# Designing a minibinder against hydrogenase maturation protease

Target, hydrogenase maturation protease: MPLPPVLVLACGNPSRGDDALGPLLLERLQNWLDGAGLAAGFELIGDFQLQIEHALDLVGRHLVLFIDAGEQTAAPYVFRQARAAGAGAASPSTHALSPEAVLAVLPRIDHEAPPPAFVLCVRGESFALGEGLSAAASSHADAAFELLQFLCRAAERDVWLTRLGAGE

Starting binder: SSLEELALLVMVPRKAIRRLDEVLRESGGRPTPAQRADIERLEAIIEGDYGRRIEPMRAKVLRELAAQ

In silico complex, binder last:
Amino acid sequence: MPLPPVLVLACGNPSRGDDALGPLLLERLQNWLDGAGLAAGFELIGDFQLQIEHALDLVGRHLVLFIDAGEQTAAPYVFRQARAAGAGAASPSTHALSPEAVLAVLPRIDHEAPPPAFVLCVRGESFALGEGLSAAASSHADAAFELLQFLCRAAERDVWLTRLGAGE
Amino acid sequence: SSLEELALLVMVPRKAIRRLDEVLRESGGRPTPAQRADIERLEAIIEGDYGRRIEPMRAKVLRELAAQ
């Protein structure tokens, strides 16, 4: 089986209100890719947070998209490029790594350059344990999903670069 | 490499994590007693793998990267 050229890696804890945005979008995207006949080009991975081992999921990819939620993110979402972080790697920790930190691992483990990578961060309003998704976050997810459909219909680095700053 | 070994170790709990996400979504944040039992069982499987193998290997990988 050939490796799907596009990786979509969404993070969030569905038990914490709007932190469910990542998992929600990933599930919607999987269903849509199946119905659109595009699924073979994509691998979708979910987790509560980014971990060091995700660096190996990046190997051989043509494109990478990280999806998460942020309380400080401009509504409805921010779409930006991620580049490998420079020296000064994150401290040892059980805390989540940033996309930039995960991208920085590849050159250190025998692989050359990290793949082109982008971040879709969706505005969340409340991240309290036990809450469902807020109405505002649901609206932001709908807008973000329209971008996801566009990106996945035209999964090329140069096309994705034209959408930087979308949602702002 | 230790990172490659770690990547293989995490494949097992990924199924449990996916199932846990499904149960949490189905519950809408208010699990029934049966859903709570499933959540606890899945969390125990995930935590067991993390405590025994994954967290020690993550710590090892982070030490190796820091030594570079």

All structures and outcomes here are computed predictions, and none has been checked by experiment.

## Arg14→Tyr + Leu65→Ser

Would Arg14→Tyr + Leu65→Ser be preferred over the starting design, our initial reference, for engaging the target?

No, the reference is predicted to bind better and stays. Binder helix 1 trades a positive charge for an aromatic ring, while helix 2 trades a hydrophobic side chain for a small polar one. Neither design can be placed reliably on the target, so contacts cannot explain the difference.

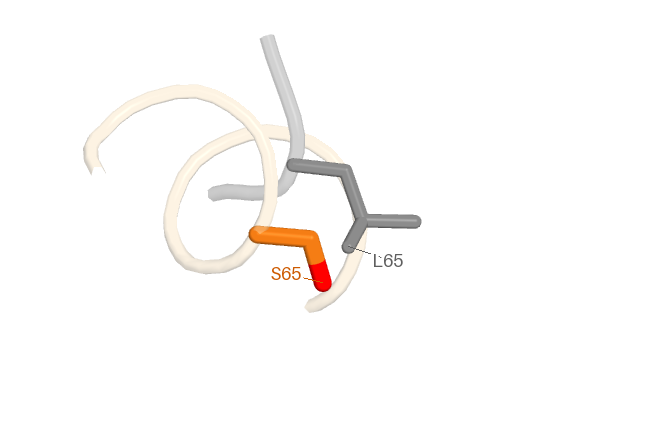
Leu65→Ser, with the old binder overlaid on the new pose; close-ups show old side chains in gray, new ones in orange and target residues in blue, though none is near enough here. Each close-up shows one of several predicted models, with close polar atoms joined by dashes; the text follows the consensus of the predictions, so the two can differ.

## Leu6→Met

Agree or disagree: is the Leu6→Met candidate a better predicted binder than the reference?

Disagree; it is predicted to bind worse, so Leu6 stays. Methionine keeps this helix 1 position hydrophobic but is unbranched and more flexible. With both binding modes uncertain, the cause remains open.

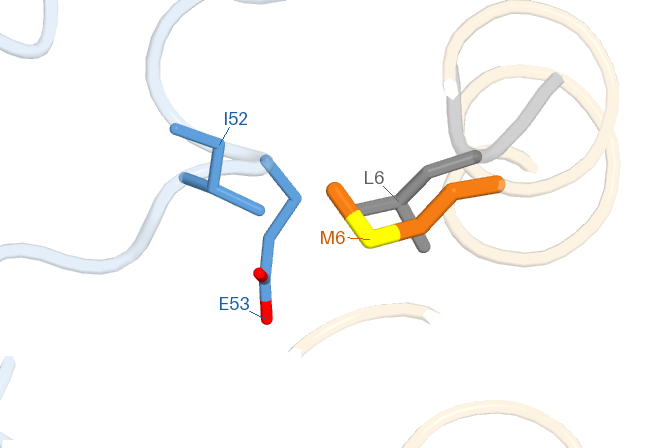
Leu6→Met near target Ile52 and Glu53, with the old binder overlaid on the new pose.

## Leu62→Trp

Is predicted binding better after Leu62→Trp, or not?

Better, yes, and this candidate becomes the reference. The previously ill-defined complex now has a clear arrangement, with Trp62 of binder helix 2 resting against target Ile52, Ala90, Ser91, Pro92 and Leu97. The broad indole ring probably covers this largely nonpolar patch more fully than leucine can, giving the binder an anchor.

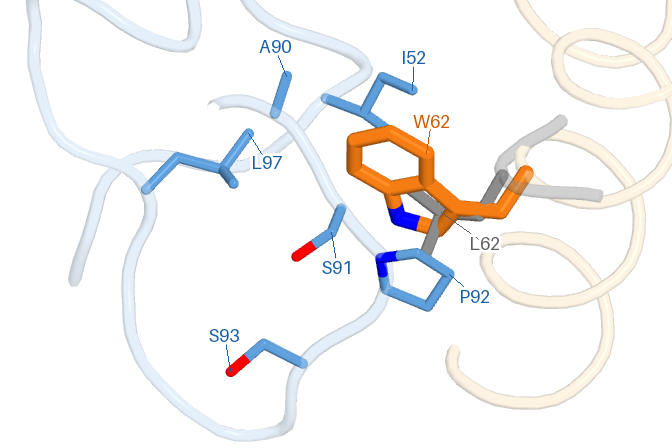
Leu62→Trp with target Ile52, Ala90, Ser91, Pro92, Ser93 and Leu97.

## Leu3→Phe + Glu4→Leu + Arg14→His

Does Leu3→Phe + Glu4→Leu + Arg14→His raise, lower or preserve predicted binding?

It lowers it, and the reference stays. In the reference's helix 1, Leu3 touches target Glu53, Leu56 and Ile109, Glu4 touches target Leu56, and Arg14 has no consistent partner. The candidate has no dependable placement. Phenylalanine may be too bulky at position 3, but its effect cannot be separated from the others.

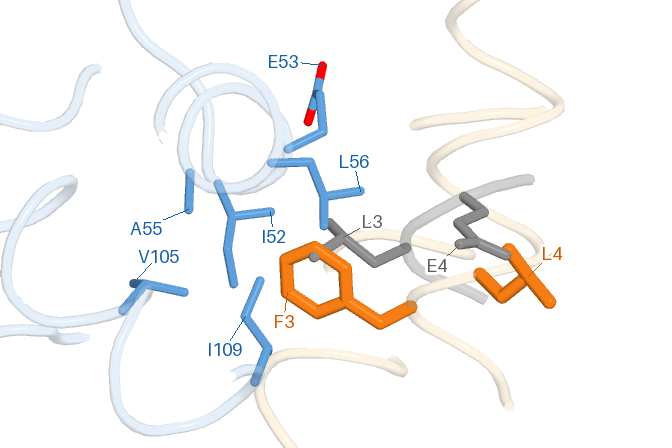
Leu3→Phe + Glu4→Leu with target residues including Glu53, Leu56 and Ile109.

## Arg14→Glu + Trp62→Glu

What is the expected affinity change for Arg14→Glu + Trp62→Glu?

A large decrease, so neither mutation is kept. Binder Arg14 has no stable contact to lose, whereas Trp62 covers the target patch around Ile52, Pro92 and Leu97. The candidate's binding mode is unresolved. A carboxylate probably suits that nonpolar surface poorly, though the charge reversal at position 14 may also contribute.

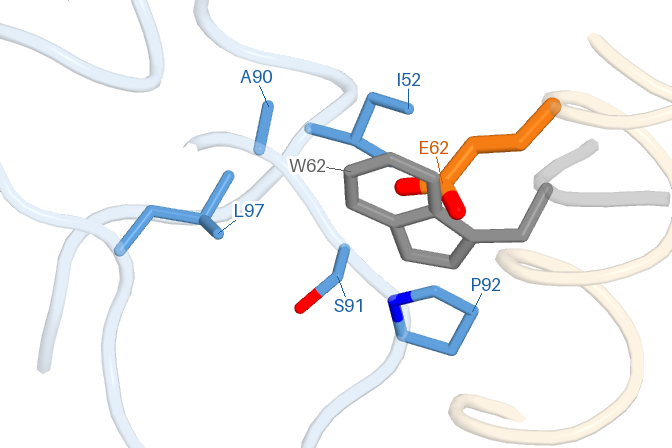
Trp62→Glu overlaid on the earlier design's pose, with target Ile52, Ala90, Ser91, Pro92 and Leu97.

## Trp62→Tyr

Would the Trp62→Tyr candidate be preferred over the reference?

No; their predicted binding is about equal, and Trp62 stays. Tyrosine still meets target Ile52, Ala90, Ser91 and Pro92, but not Leu97. Elsewhere, binder Arg14 gains a hydrogen bond to target His54, and binder Arg25 comes against target Glu27. Either aromatic ring appears to serve, although the new contacts may offset tyrosine's smaller surface.

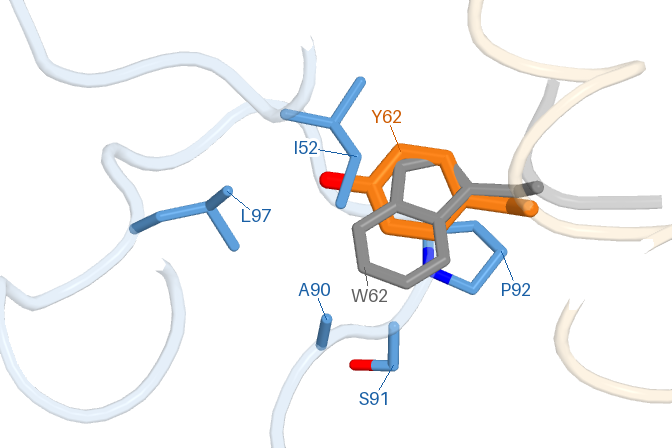
Trp62→Tyr with target Ile52, Ala90, Ser91, Pro92 and Leu97.

## Asp21→Glu + Arg58→His + Val61→Ile

Would you agree or disagree that Asp21→Glu + Arg58→His + Val61→Ile improves predicted binding?

Disagree; it is predicted to bind worse and is set aside. In the reference, binder Asp21 touches target Pro14, and binder Val61 touches target Ile52. Binder Arg58 lies along target Gln51 and forms a salt bridge with target Glu53. Histidine, shorter and mostly neutral, would probably lose that bridge, but the candidate's placement is uncertain and no mutation is isolated.

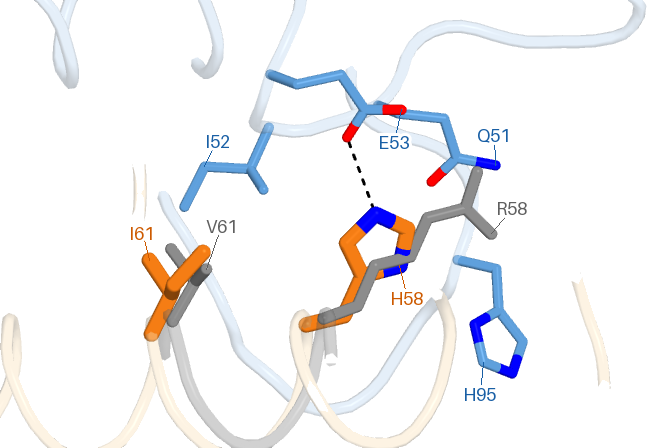
Arg58→His + Val61→Ile with target Gln51, Ile52, Glu53 and His95.

## Leu3→Lys + Arg14→Met + Asp21→Tyr

Is modelled binding better after Leu3→Lys + Arg14→Met + Asp21→Tyr, or not?

It is far worse, and the reference stays. Lysine brings a charge to where binder Leu3 meets target Glu53 and the hydrophobic Leu56 and Ile109. Tyrosine adds bulk where binder Asp21 meets target Pro14, and methionine removes the charge of binder Arg14, which has no regular partner. Any of these could matter, since no clear complex emerges.

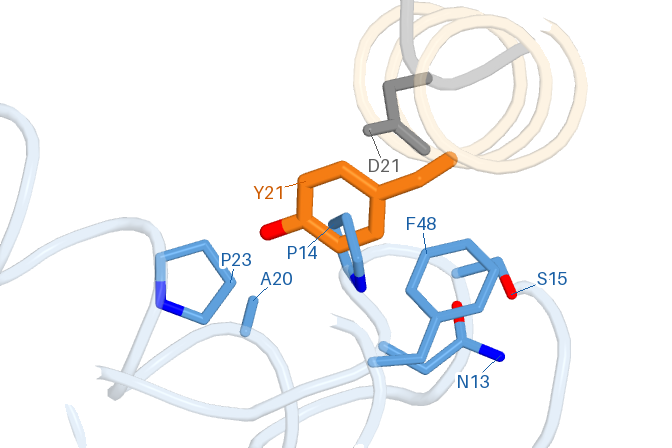
Asp21→Tyr overlaid on the earlier design's pose, with target residues including Asn13, Pro14, Ser15 and Phe48.

## Leu3→Thr + Ala66→Asp

Is Leu3→Thr + Ala66→Asp predicted to raise, lower or preserve binding?

It raises predicted binding, and both mutations enter the reference. Binder Thr3 retains leucine's contacts with target Leu56 and Ile109 but loses Glu53. On helix 2, Ala66 only grazes target Arg108, whereas Asp66 forms a salt bridge with it.

Binder Ile17, Arg25 and Arg58 also gain contacts with target Asp47, Glu27 and Ile52, respectively, while binder Leu65 loses target Ile52. The new charge pair is a plausible contributor, but the gain cannot be assigned to either mutation alone.

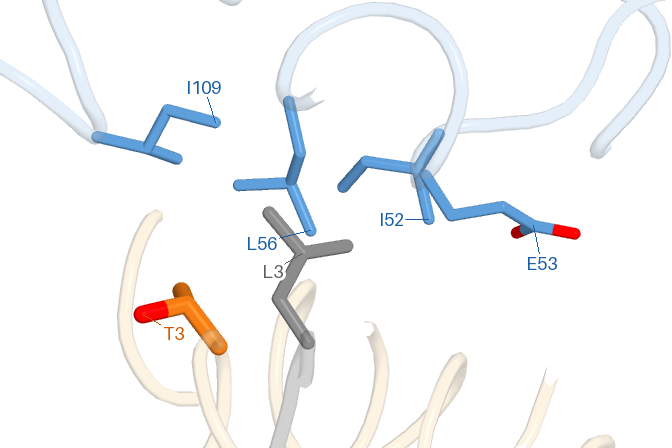
Leu3→Thr with target Ile52, Glu53, Leu56 and Ile109.

## Arg58→Leu + Trp62→Gln

What affinity change is expected from Arg58→Leu + Trp62→Gln?

A large decrease, so the reference stays. Binder Arg58 lies against target Gln51 and Ile52 and pairs with Glu53, while binder Trp62 covers target Ile52, Pro92 and Leu97. Leucine cannot form a salt bridge, and glutamine lacks an aromatic face. These losses together may explain why the candidate has no reliable position on the target.

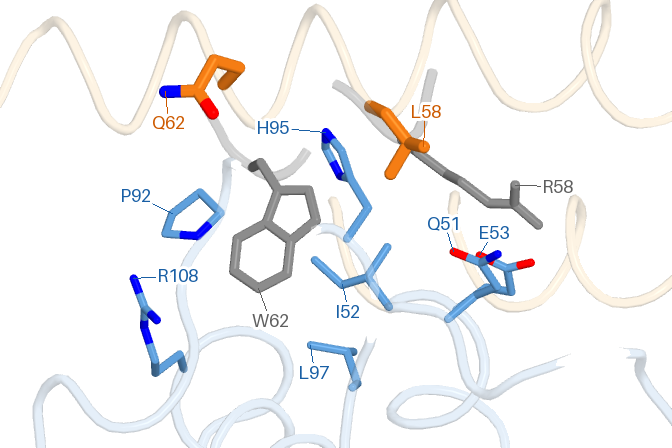
Arg58→Leu + Trp62→Gln overlaid on the earlier design's pose, with target residues including Gln51, Ile52, Glu53, Pro92 and Leu97.

## Arg58→Lys

Would Arg58→Lys be preferred over the reference for engaging the target?

No, the reference is predicted to bind far better and is retained. Binder Arg58 engages target Gln51, Ile52 and Glu53, but with lysine the whole binding mode becomes uncertain. Positive charge alone seems insufficient. Arginine's longer reach and flat guanidinium group probably let it pair with Glu53 while lying against the neighboring target residues.

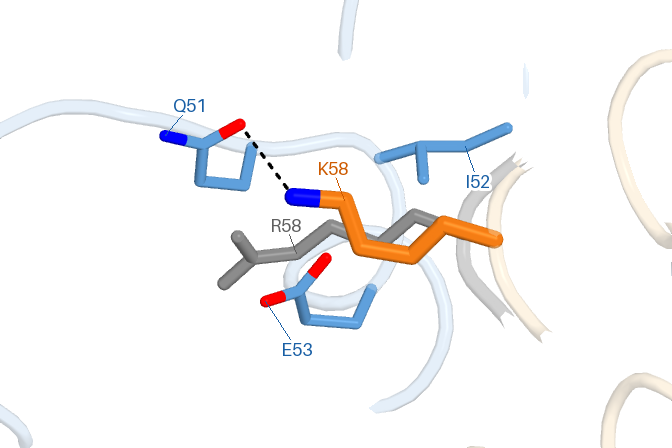
Arg58→Lys with target Gln51, Ile52 and Glu53.

## Pro13→Thr + Ile54→Leu + Pro56→Val

Would you agree or disagree that Pro13→Thr + Ile54→Leu + Pro56→Val makes a better predicted binder?

Agree; it is predicted to bind far better and becomes the reference. None of these positions touches the target consistently, before or after. Binder Ile17 even loses target Asp47 and Phe48, and binder Arg25 loses target Glu27, so contacts do not explain the gain.

Proline lacks the backbone amide hydrogen used in helical hydrogen bonds. Removing one from each helix may steady or reshape the scaffold, although Ile54→Leu could also contribute.

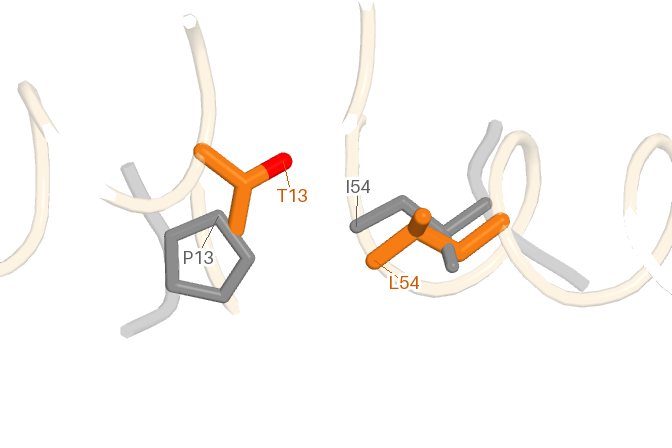
Pro13→Thr + Ile54→Leu, with no target residue near enough to draw.

## Glu5→Lys + Leu8→Glu + Met57→Gln

Is predicted binding better after Glu5→Lys + Leu8→Glu + Met57→Gln, or not?

Not better; it is about the same, and the reference stays. Binder positions 5 and 8 in helix 1 and 57 in helix 2 make no lasting target contact in either design. That probably explains why these shifts in charge and polarity are tolerated together.

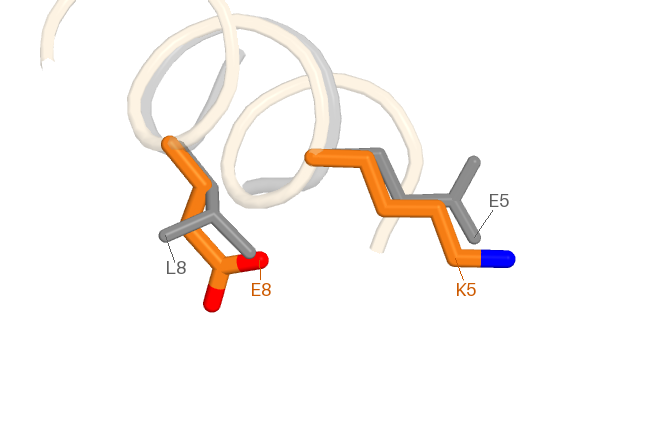
Glu5→Lys + Leu8→Glu, with no target residue close enough to show.

## Arg14→Lys + Leu65→Phe

Does Arg14→Lys + Leu65→Phe raise, lower or preserve computed binding?

It lowers it sharply, and neither mutation is kept. In the current reference, binder Arg14 touches target Ile45 and forms a salt bridge with target Asp57. Binder Leu65 nestles against target Arg108 and Ile109, with a backbone hydrogen bond to Arg108.

The candidate cannot be positioned with confidence. Lysine may reach Asp57 less well, or the rigid phenyl ring may fit poorly in leucine's place; the result does not distinguish them.

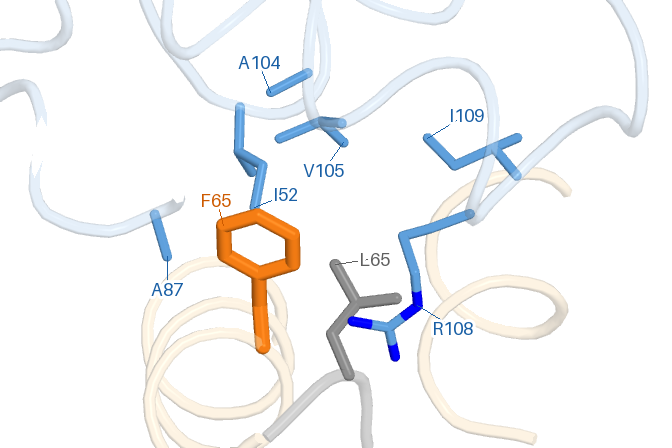
Leu65→Phe with target residues including Ile52, Val105, Arg108 and Ile109.

## Glu5→Lys + Lys60→Ala

What is the expected affinity change for Glu5→Lys + Lys60→Ala?

None to speak of, so the reference stays. Neither binder position has a steady target partner before or after, which fits the neutral result. Binder Thr3 loses its contact with target Ile109, apparently at little net cost.

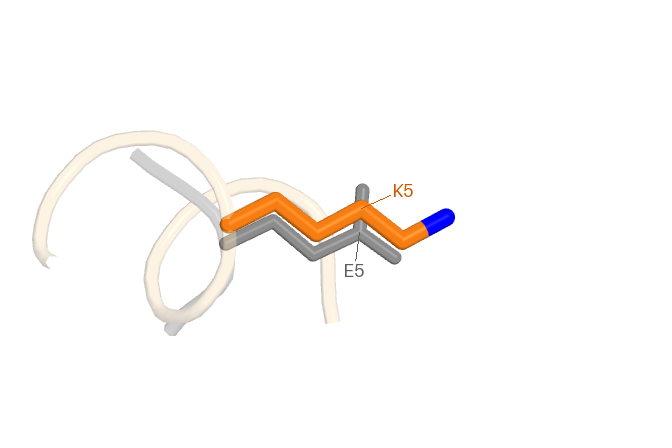
Glu5→Lys, with no target residue near enough to appear.

## Val61→Ile

Would the Val61→Ile candidate be preferred over the reference?

No, the reference is predicted to bind far better, and Val61 stays. Both side chains touch target Ile52 from binder helix 2, but contacts disappear elsewhere: binder Thr3, Arg14 and Trp62 lose target Ile109, Ile45 and Val105, respectively. This suggests a fit so close that one extra methylene group shifts the binder and disturbs contacts on both helices.

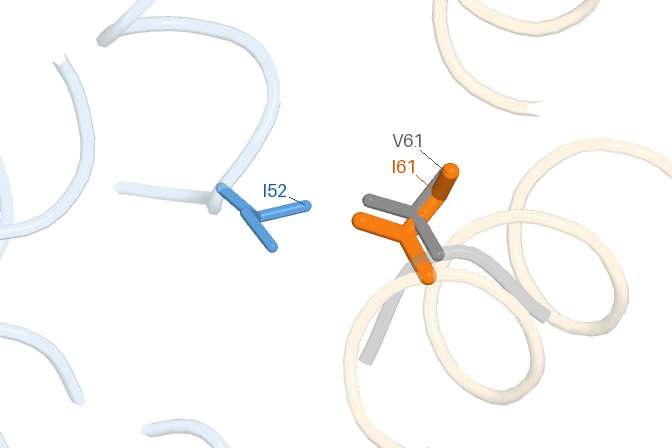
Val61→Ile beside target Ile52.

## The overall best design

The best design carries Leu3→Thr + Pro13→Thr + Ile54→Leu + Pro56→Val + Leu62→Trp + Ala66→Asp. It is predicted to bind far better than the start, and its interface is modelled with confidence.

Final binder: SSTEELALLVMVTRKAIRRLDEVLRESGGRPTPAQRADIERLEAIIEGDYGRRLEVMRAKVWRELDAQ

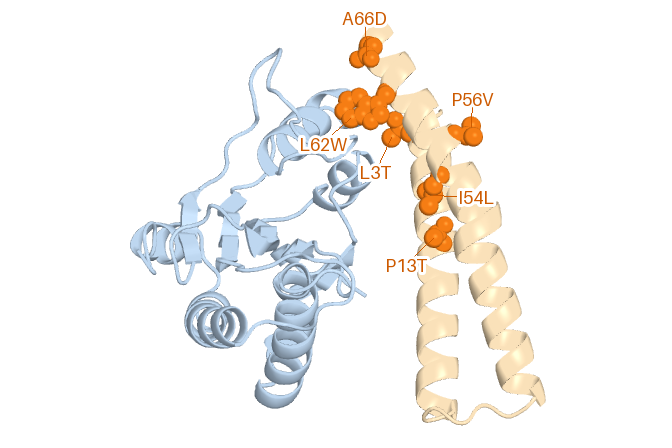
The whole final complex, with the target in pale blue, the binder in pale orange and side chains that differ from the start as orange spheres.

## What this target wants from a binder

On binder helix 2, the predictions favor arginine at 58 to pair with target Glu53, and a compact valine at 61 against target Ile52. Position 62 favors a large aromatic: tryptophan covers target Ile52, Leu97 and Val105, and tyrosine does about as well in an earlier reference. Leucine at 65 meets target Arg108 and Ile109. Aspartate at 66 belongs to a favorable pair of mutations, though its salt bridge is not among the final contacts.

On binder helix 1, the favored design sets a small Thr3 against target Leu56 and Ile109, a hydrophobic Leu6 against target Glu53 and Leu56, and Val10 against target Glu53. Binder Arg14 touches target Ile45 and pairs with Asp57.

The predictions disfavor even the conservative mutations Arg58→Lys and Val61→Ile, as well as Leu6→Met in the starting design. Evidence from combined mutations also argues, less directly, against glutamate or glutamine at 62, phenylalanine or lysine at 3, serine or phenylalanine at 65, replacing Arg14, and prolines at 13 and 56. Binder positions 5, 8, 57 and 60 appear more tolerant of change.